A glutamate at the end of a helix, flanked by basic and hydrophobic side chains, marked the binding site on the target, a winged helix-turn-helix DNA-binding protein from Bradyrhizobium.

Target sequence: MAKKPYPKGLGYKENDTSKDAAEEFESRAVVLRARAYSYISRNPGRTADQIAEALGETIVSMRPRVSELRKEGLIVNDGRGVNASGMSAHRWRVATEAERAMRGAA

Starting nanobody: QVQLVESGGGLVRTGGSLRLSCAASGSISRDYIAKWYRQAPGLQREWIATILGGRYAQYASSVEGRFTGSRENEETVYLYLNNLEPEDTAVYYCEVYDFGAERSYWGQGTQVTVSS

Predicted structure:
């Protein structure tokens, strides 16, 4: 079972605090959700299965992470796409600042 | 049961820096997302940052490049405020959504005051 040392994302803001210390204690779900978010930020309009493929993850591990990001208002529907199976699925993009502000008021 | 406590606020001059902390009073799972908000006098509460984990975070345009959030251990989230301006004067709040418990926790806030 191979593990990457830690994620190196492009396209979203990254803080300057020690990355190694933060990642040492974090659960696999936290790390995968963050990687998915970073990928979606750089590559809007992908389905959860396409995101899984791009990150080298299973759809079983990725679909819950995408659902969690949507539940927390971090990503929103960006229309529909087609998976490799030919089945229709939601496409995802990161939420705009305004969209996040509306959720924070709840 | 779980309560969040913000700290680290205070009075600082324009251009100064502060570090805010948000710590849980009890056990929370390692599987959470943290968010920071602020509320200036007479204004609505404003989302300013989401800390997803690792080095990944998201910021409102008003603070991008000046504020940095991080998770530095399982129970504490930080917000580093740099190049502060009087417009940053507000009460700052943290929220944690704990995916393990499936619930949110909120702090009571910490005051930041930036003088000219």
């Amino acid at each position: 079972m191979a593990k990457k040392p830690y994620p190196k994302g492009l396209g979203y803001k990254e803080n300057d605090t020690s990355k190694d210390a933060a990642e040492e204690f974090e659960s696999r779900a936290v790390v995968l959700r963050a990687r998915a978010y970073s990928y979606i930020s750089r590559n809007p309009g992908r389905t959860a299965d396409q995101i899984a493929e791009a990150l080298g993850e299973t759809i079983v591990s990725m679909r819950p992470r995408v659902s969690e990001l949507r539940k927390e208002g971090l990503i929103v529907n960006d229309g529909r796409g087609v998976n490799a199976s030919g089945m229709s699925a939601h496409r995802w993009r990161v939420a705009t600042e305004a969209e996040r502000a509306m959720r924070g008021a709840a | 049961q779980v309560q969040l406590v913000e700290s680290g606020g205070g009075l600082v001059r324009t251009g100064g820096s502060l570090r805010l902390s948000c710590a849980a009073s009890g056990s929370i799972s390692r599987d959470y997302i943290a968010k920071w908000y602020r509320q200036a006098p007479g204004l609505q509460r404003e989302w300013i940052a989401t800390i997803l984990g690792g080095r990944y975070a998201q910021y409102a345009s008003s603070v991008e490049g000046r504020f940095t959030g991080s998770r530095e251990n399982e129970e504490t989230v930080y917000l580093y405020l740099n190049n502060l301006e009087p417009e940053d004067t507000a009460v700052y709040y943290c929220e944690v959504y704990d995916f393990g418990a499936e619930r949110s926790y909120w702090g009571q806030g910490t005051q930041v005051t930036v003088s000219s």

That glutamate, Glu72, formed a salt bridge with the binder's Lys35 and lay against its Ile33, Tyr97 and Phe99. Residues are numbered sequentially along each chain, not by an antibody scheme. All structures and outcomes described here were computed, and none was confirmed by experiment.

## Design 1: R55D

The predicted interaction with the target was essentially unaffected by R55D in CDR2. Arg55 had only grazed the target's Asn15 and Lys19, whereas Asp55 paired with target Arg100 in a different binding orientation. The new salt bridge brought no net advantage, and the starting sequence remained the working design.

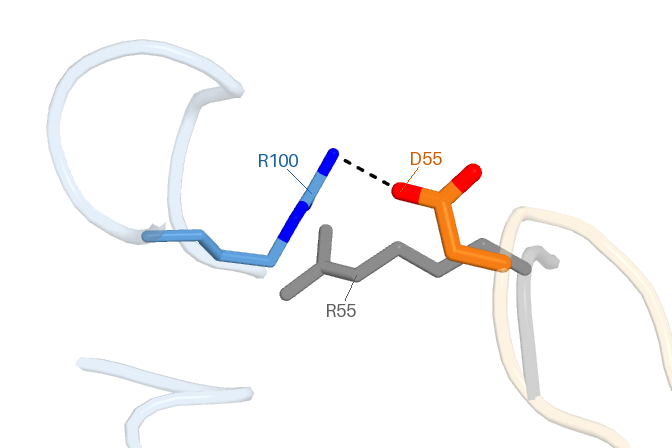
R55D and target Arg100, with the earlier binder overlaid on the new pose, the old side chain gray, the new one orange and the target blue. Dashes in these pictures mark polar contacts in a single prediction; the discussion ignores those that don't recur across predictions.

## Design 2: Y56W

In this binder, Y56W boosted predicted binding. Tyr56, in CDR2, had rested on the target's Ala34 and Ser38; tryptophan kept Ala34 and reached Glu23 and Val31, perhaps because its larger ring covered more of the helical surface. The mutation was carried forward.

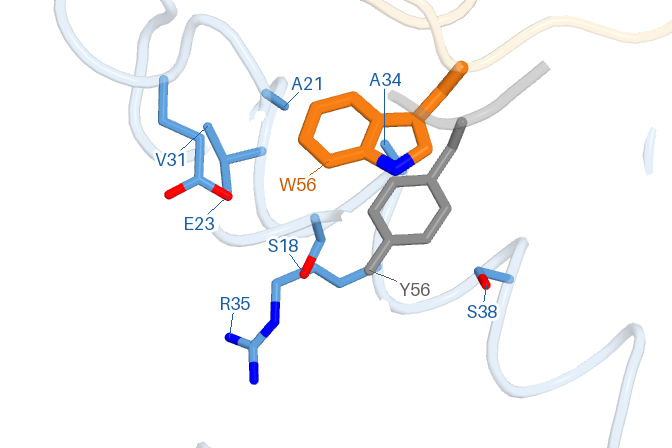
Y56W among target residues including Glu23, Val31, Ala34 and Ser38.

## Design 3: F99L

The binding prediction for F99L in CDR3 was a large loss. Phe99 had lain against the target's Arg33, Glu68 and Glu72, plausibly covering the nonpolar stems of these charged side chains. The leucine variant could not be placed reliably on the target and was dropped.

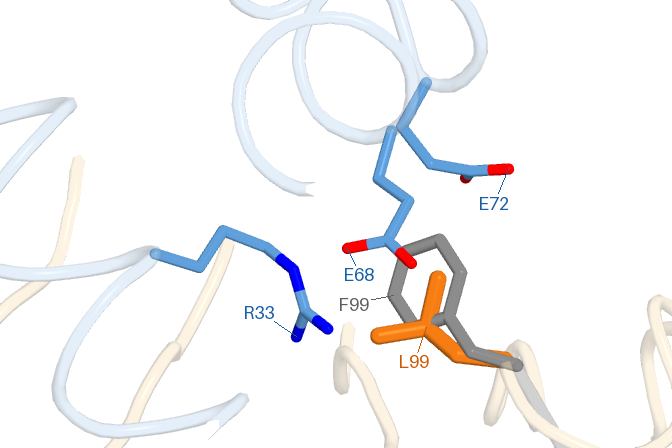
F99L overlaid on the earlier pose, with target Arg33, Glu68 and Glu72.

## Design 4: Y32N/L52F

With Y32N/L52F, the complex was expected to form about as readily as with the working design. Binder position 32, in CDR1, only skimmed the target's Val30 and Arg33 with either side chain. In CDR2, Phe52 kept leucine's contacts with target Tyr37 and Leu74 and added Ala34, but the binder shifted and lost some packing elsewhere. Neither mutation was kept.

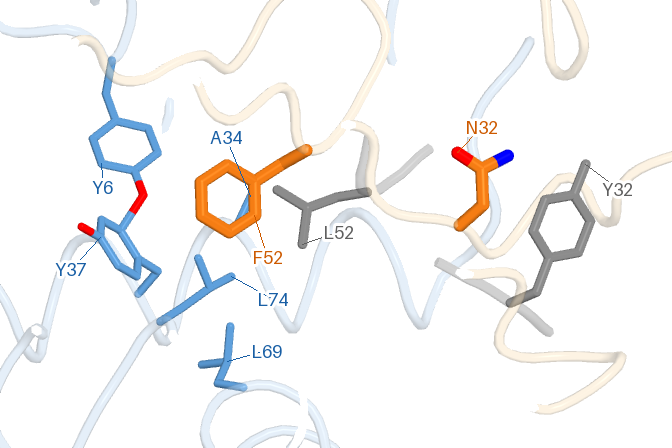
Y32N/L52F with target residues including Ala34, Tyr37 and Leu74.

## Design 5: R30D

The modelled interaction between the target and the R30D variant was little changed. Arg30, in CDR1, had hydrogen-bonded to the backbone of target Phe25, while Asp30 formed a salt bridge with target Arg42 in a different pose. One arrangement apparently served as well as the other, and the working design stood.

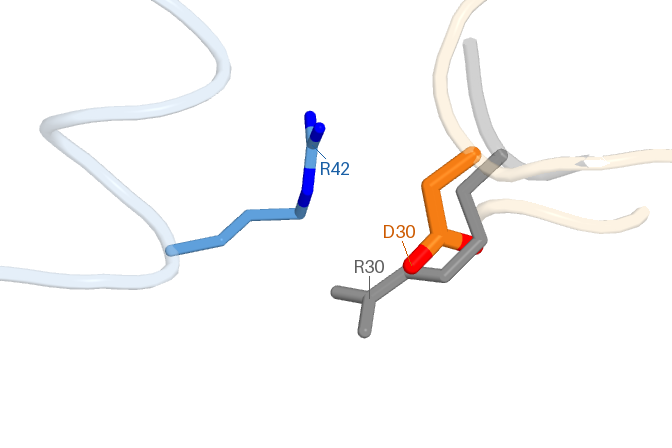
R30D and target Arg42, with the earlier binder overlaid on the new pose.

## Design 6: Q58D

The CDR2 mutation Q58D strengthened predicted binding. Gln58 had hydrogen-bonded to the target's Tyr37 and rested against both that ring and Arg100. Aspartate preserved the tyrosine contacts and formed a salt bridge with the arginine, so complementary charge probably accounted for the gain. Q58D joined Y56W in the working design.

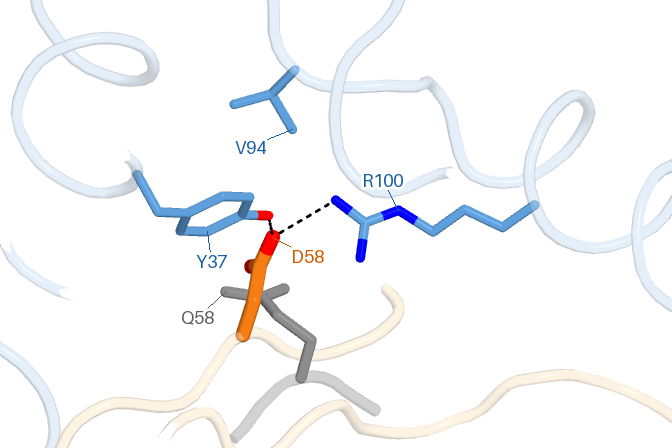
Q58D with target Tyr37, Val94 and Arg100.

## Design 7: R30L/L52V

For R30L/L52V, the computed result was a large loss of binding. Leu30 lacked arginine's hydrogen bond to the backbone of target Phe25. Val52 still met the target's Ala34 and Tyr37 and added Arg33, but the binder shifted, drawing its Trp56 off target Glu23 and Val31. Since Arg30 had already proved replaceable, the shorter valine was a plausible cause, although neither mutation was tested alone. Both were discarded.

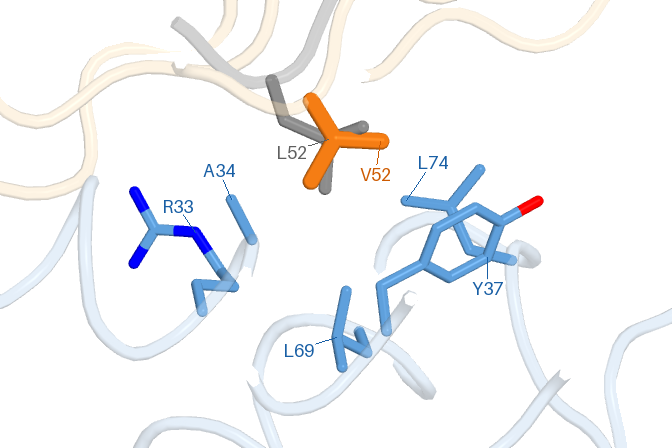
L52V with target residues including Arg33, Ala34, Tyr37 and Leu74.

## Design 8: I33A/G54S

After I33A/G54S, the complex was predicted to form more readily. In CDR1, Ala33 touched target Glu72 as isoleucine had. In CDR2, Ser54 kept glycine's backbone hydrogen bond to target Glu26, adding a side-chain bond to that residue and a backbone bond to target Tyr6. The pose shifted, letting binder Lys35 pack against Glu72 and framework Arg45 bond to the target backbone at Ala101 and Arg103. The gain could not be assigned to either mutation alone, and both entered the working design.

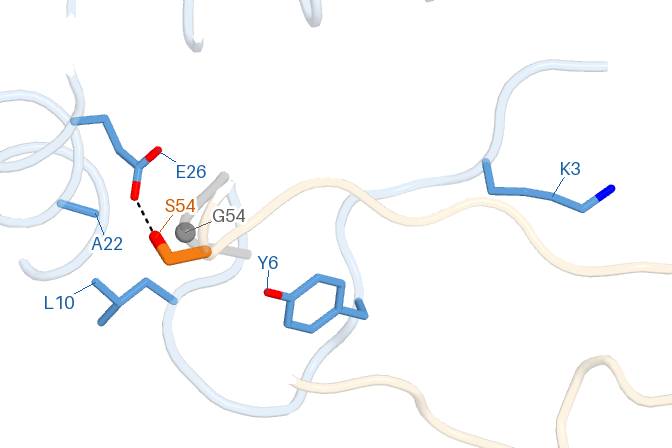
G54S with target residues including Tyr6 and Glu26.

## Design 9: T50K/Y97L

The predicted interaction suffered severely with T50K/Y97L. Thr50, in CDR2, had contacted target Leu74, and Tyr97, in CDR3, had lain against target Lys71 and Glu72. The variant gave no dependable binding geometry and was set aside. A long charged side chain beside Leu74, the missing aromatic ring, or both could have been responsible.

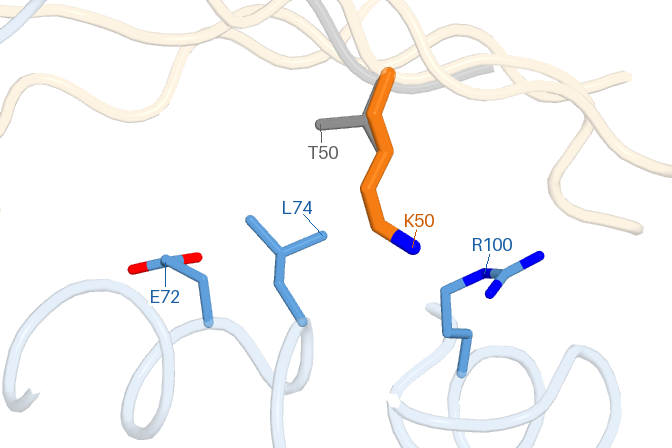
T50K with target Glu72, Leu74 and Arg100.

## Design 10: F99L

Repeated in the current working design, F99L reduced predicted binding. Leucine retained the target's Glu68 and Glu72 but no longer reached Arg33, and binder Asp31 traded its salt bridge with that arginine for other contacts. Losses in both backgrounds suggested that the broad ring was needed to span this patch, and Phe99 stayed.

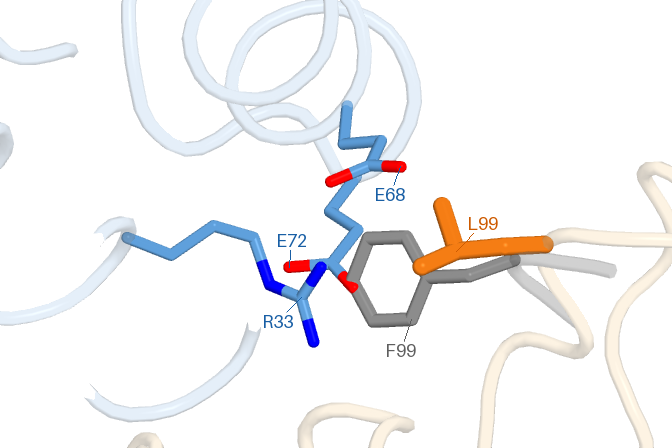
F99L with target Arg33, Glu68 and Glu72.

## Design 11: W56Y/Y97W

The binding prediction for W56Y/Y97W was no appreciable change. Binder position 56 still rested on target Ala34, and position 97 on target Lys71 and Glu72. Tryptophan's earlier advantage at 56 may have faded once it no longer reached target Glu23 and Val31, or the mutations may have offset each other. The pair was not adopted.

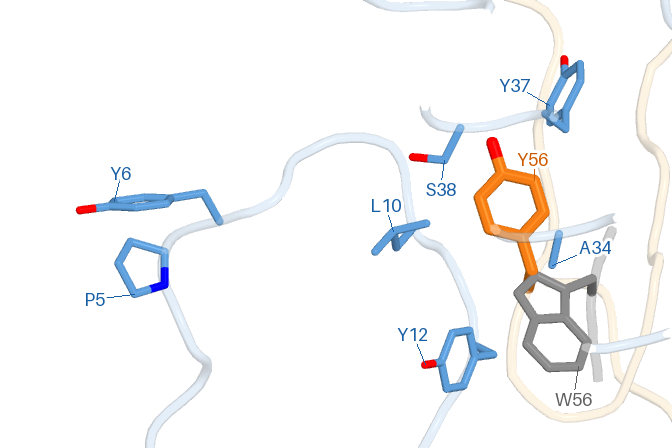
W56Y with target residues including Tyr6, Ala34, Tyr37 and Ser38.

## Design 12: S104R

With S104R in CDR3, the complex was expected to form less readily. Ser104 had hydrogen-bonded to target Arg103. Arginine instead bonded to the target backbone at Lys71 and Glu72 and formed a salt bridge with Glu72, but it sat near the positive Arg103, while binder Glu95 came near the negative Glu72. These repulsions may have outweighed the new bonds, and serine was retained.

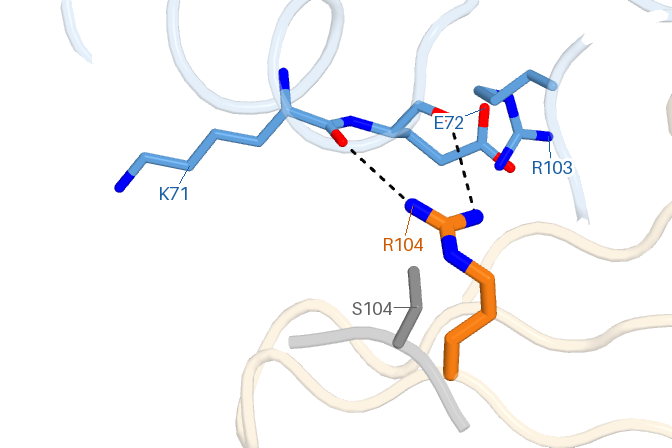
S104R with target Lys71, Glu72 and Arg103.

## Design 13: L52M

The modelled interaction was largely unaffected by L52M. Leucine had touched target Leu74, whereas methionine lay against target Arg33, and binder Trp56 took up contact with the target's Tyr37 and Leu74. This redistribution may have preserved the hydrophobic packing overall. The working design kept Leu52.

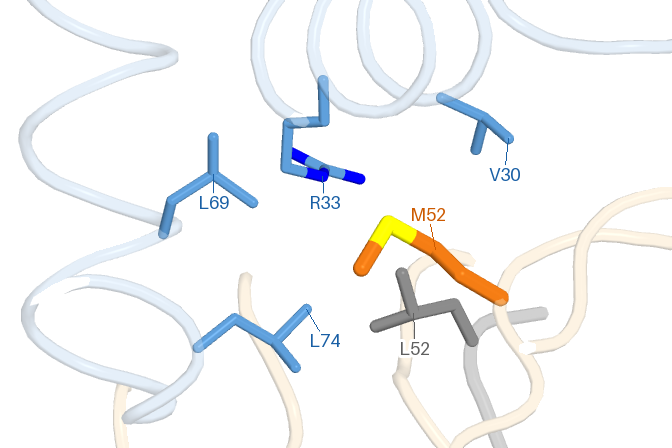
L52M with target Val30, Arg33, Leu69 and Leu74.

## Design 14: D31L/G53F

In this binder, D31L/G53F sharply reduced predicted binding. Asp31, in CDR1, had formed a salt bridge with target Arg33, and Gly53, in CDR2, had only brushed target Glu26 and Val30. No trustworthy pose emerged for the variant, so removal of the charge and crowding of the loop both remained possible explanations. The pair was rejected.

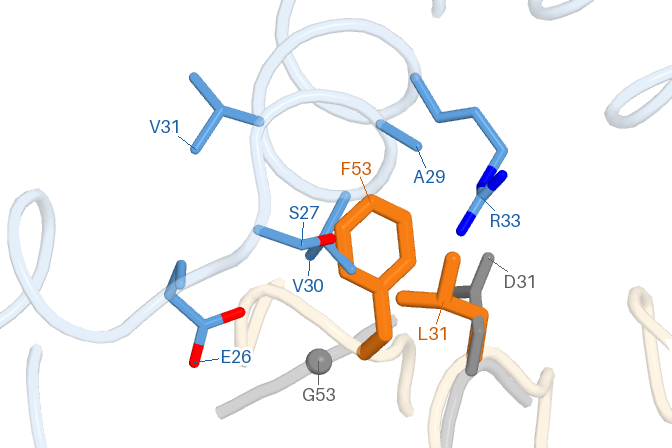
D31L/G53F overlaid on the earlier pose, with target residues including Glu26, Val30 and Arg33.

## Design 15: I51Y

The computed result for I51Y in CDR2 was a loss of binding. Neither side chain made a consistent contact with the target, so the contacts did not explain the outcome. The bulkier tyrosine might have disturbed the nanobody's own packing, and Ile51 was kept.

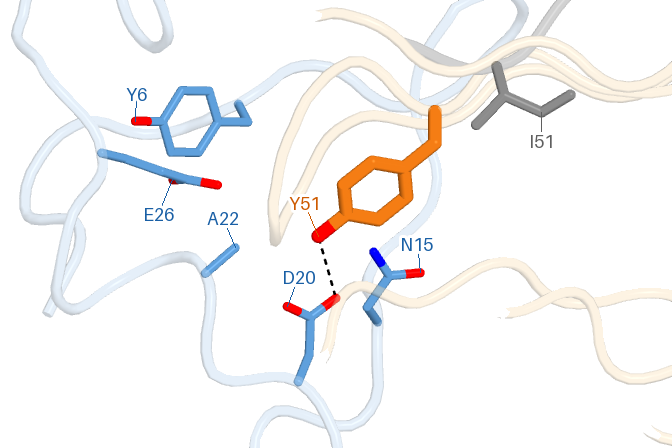
I51Y with target residues including Tyr6, Ala22 and Glu26.

## Design 16: S54R/Y59T

After S54R/Y59T in CDR2, the complex was predicted to form about as readily as before. Arg54 kept the backbone hydrogen bond to target Glu26 and lay against that residue, but lost serine's other bonds. Tyr59 had scarcely reached target Glu97, whereas the Thr59 backbone bonded to target Lys4. These exchanges may have balanced, and the working design was unchanged.

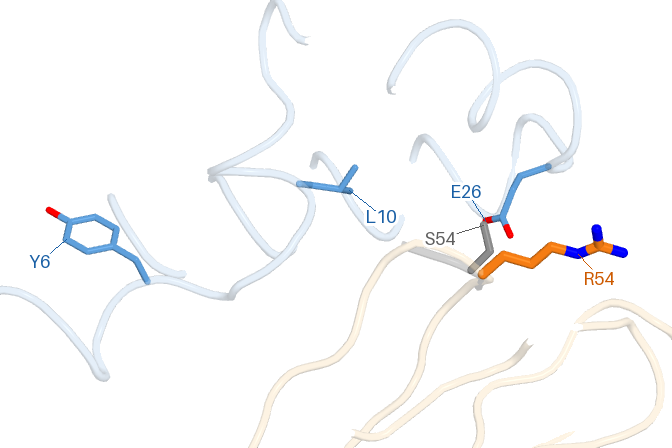
S54R with target Tyr6, Leu10 and Glu26.

## The resulting interface

The best design overall was design 8, which carried I33A/G54S/Y56W/Q58D. Its interface was modelled with confidence, and its predicted binding far exceeded that of the starting nanobody.

Final sequence: QVQLVESGGGLVRTGGSLRLSCAASGSISRDYAAKWYRQAPGLQREWIATILGSRWADYASSVEGRFTGSRENEETVYLYLNNLEPEDTAVYYCEVYDFGAERSYWGQGTQVTVSS

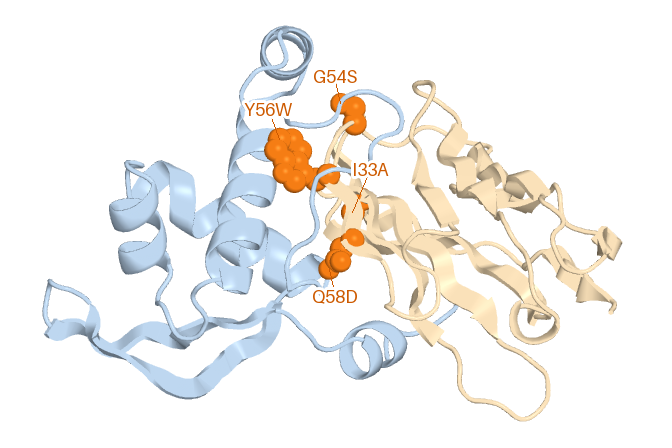
The final complex, with the target pale blue, the binder pale orange and the side chains changed by I33A/G54S/Y56W/Q58D as orange spheres.

The predictions favored a binder that answered the target's charges. The clearest case was aspartate at binder position 58, facing target Tyr37 and Arg100. The final model also paired the binder's Asp31, Lys35, Glu95 and Glu102 with the target's Arg33, Glu72, Arg103 and Lys71, respectively, although none of these was tested alone. For packing, the predictions favored phenylalanine at binder position 99, with aromatic rings at 56 and 97 and a hydrophobic side chain at least as large as leucine at 52. A small residue at 33 and serine at 54 helped as a pair, while positions 30 and 55 tolerated charge reversal, though in different poses.

The binder changes to avoid, by the same predictions, were leucine at 99, tyrosine at 51 and a positive charge at 104 beside target Arg103. The pairs R30L/L52V, T50K/Y97L and D31L/G53F were also strongly disfavored, each having removed a polar contact or an aromatic ring while changing the size of a CDR2 side chain.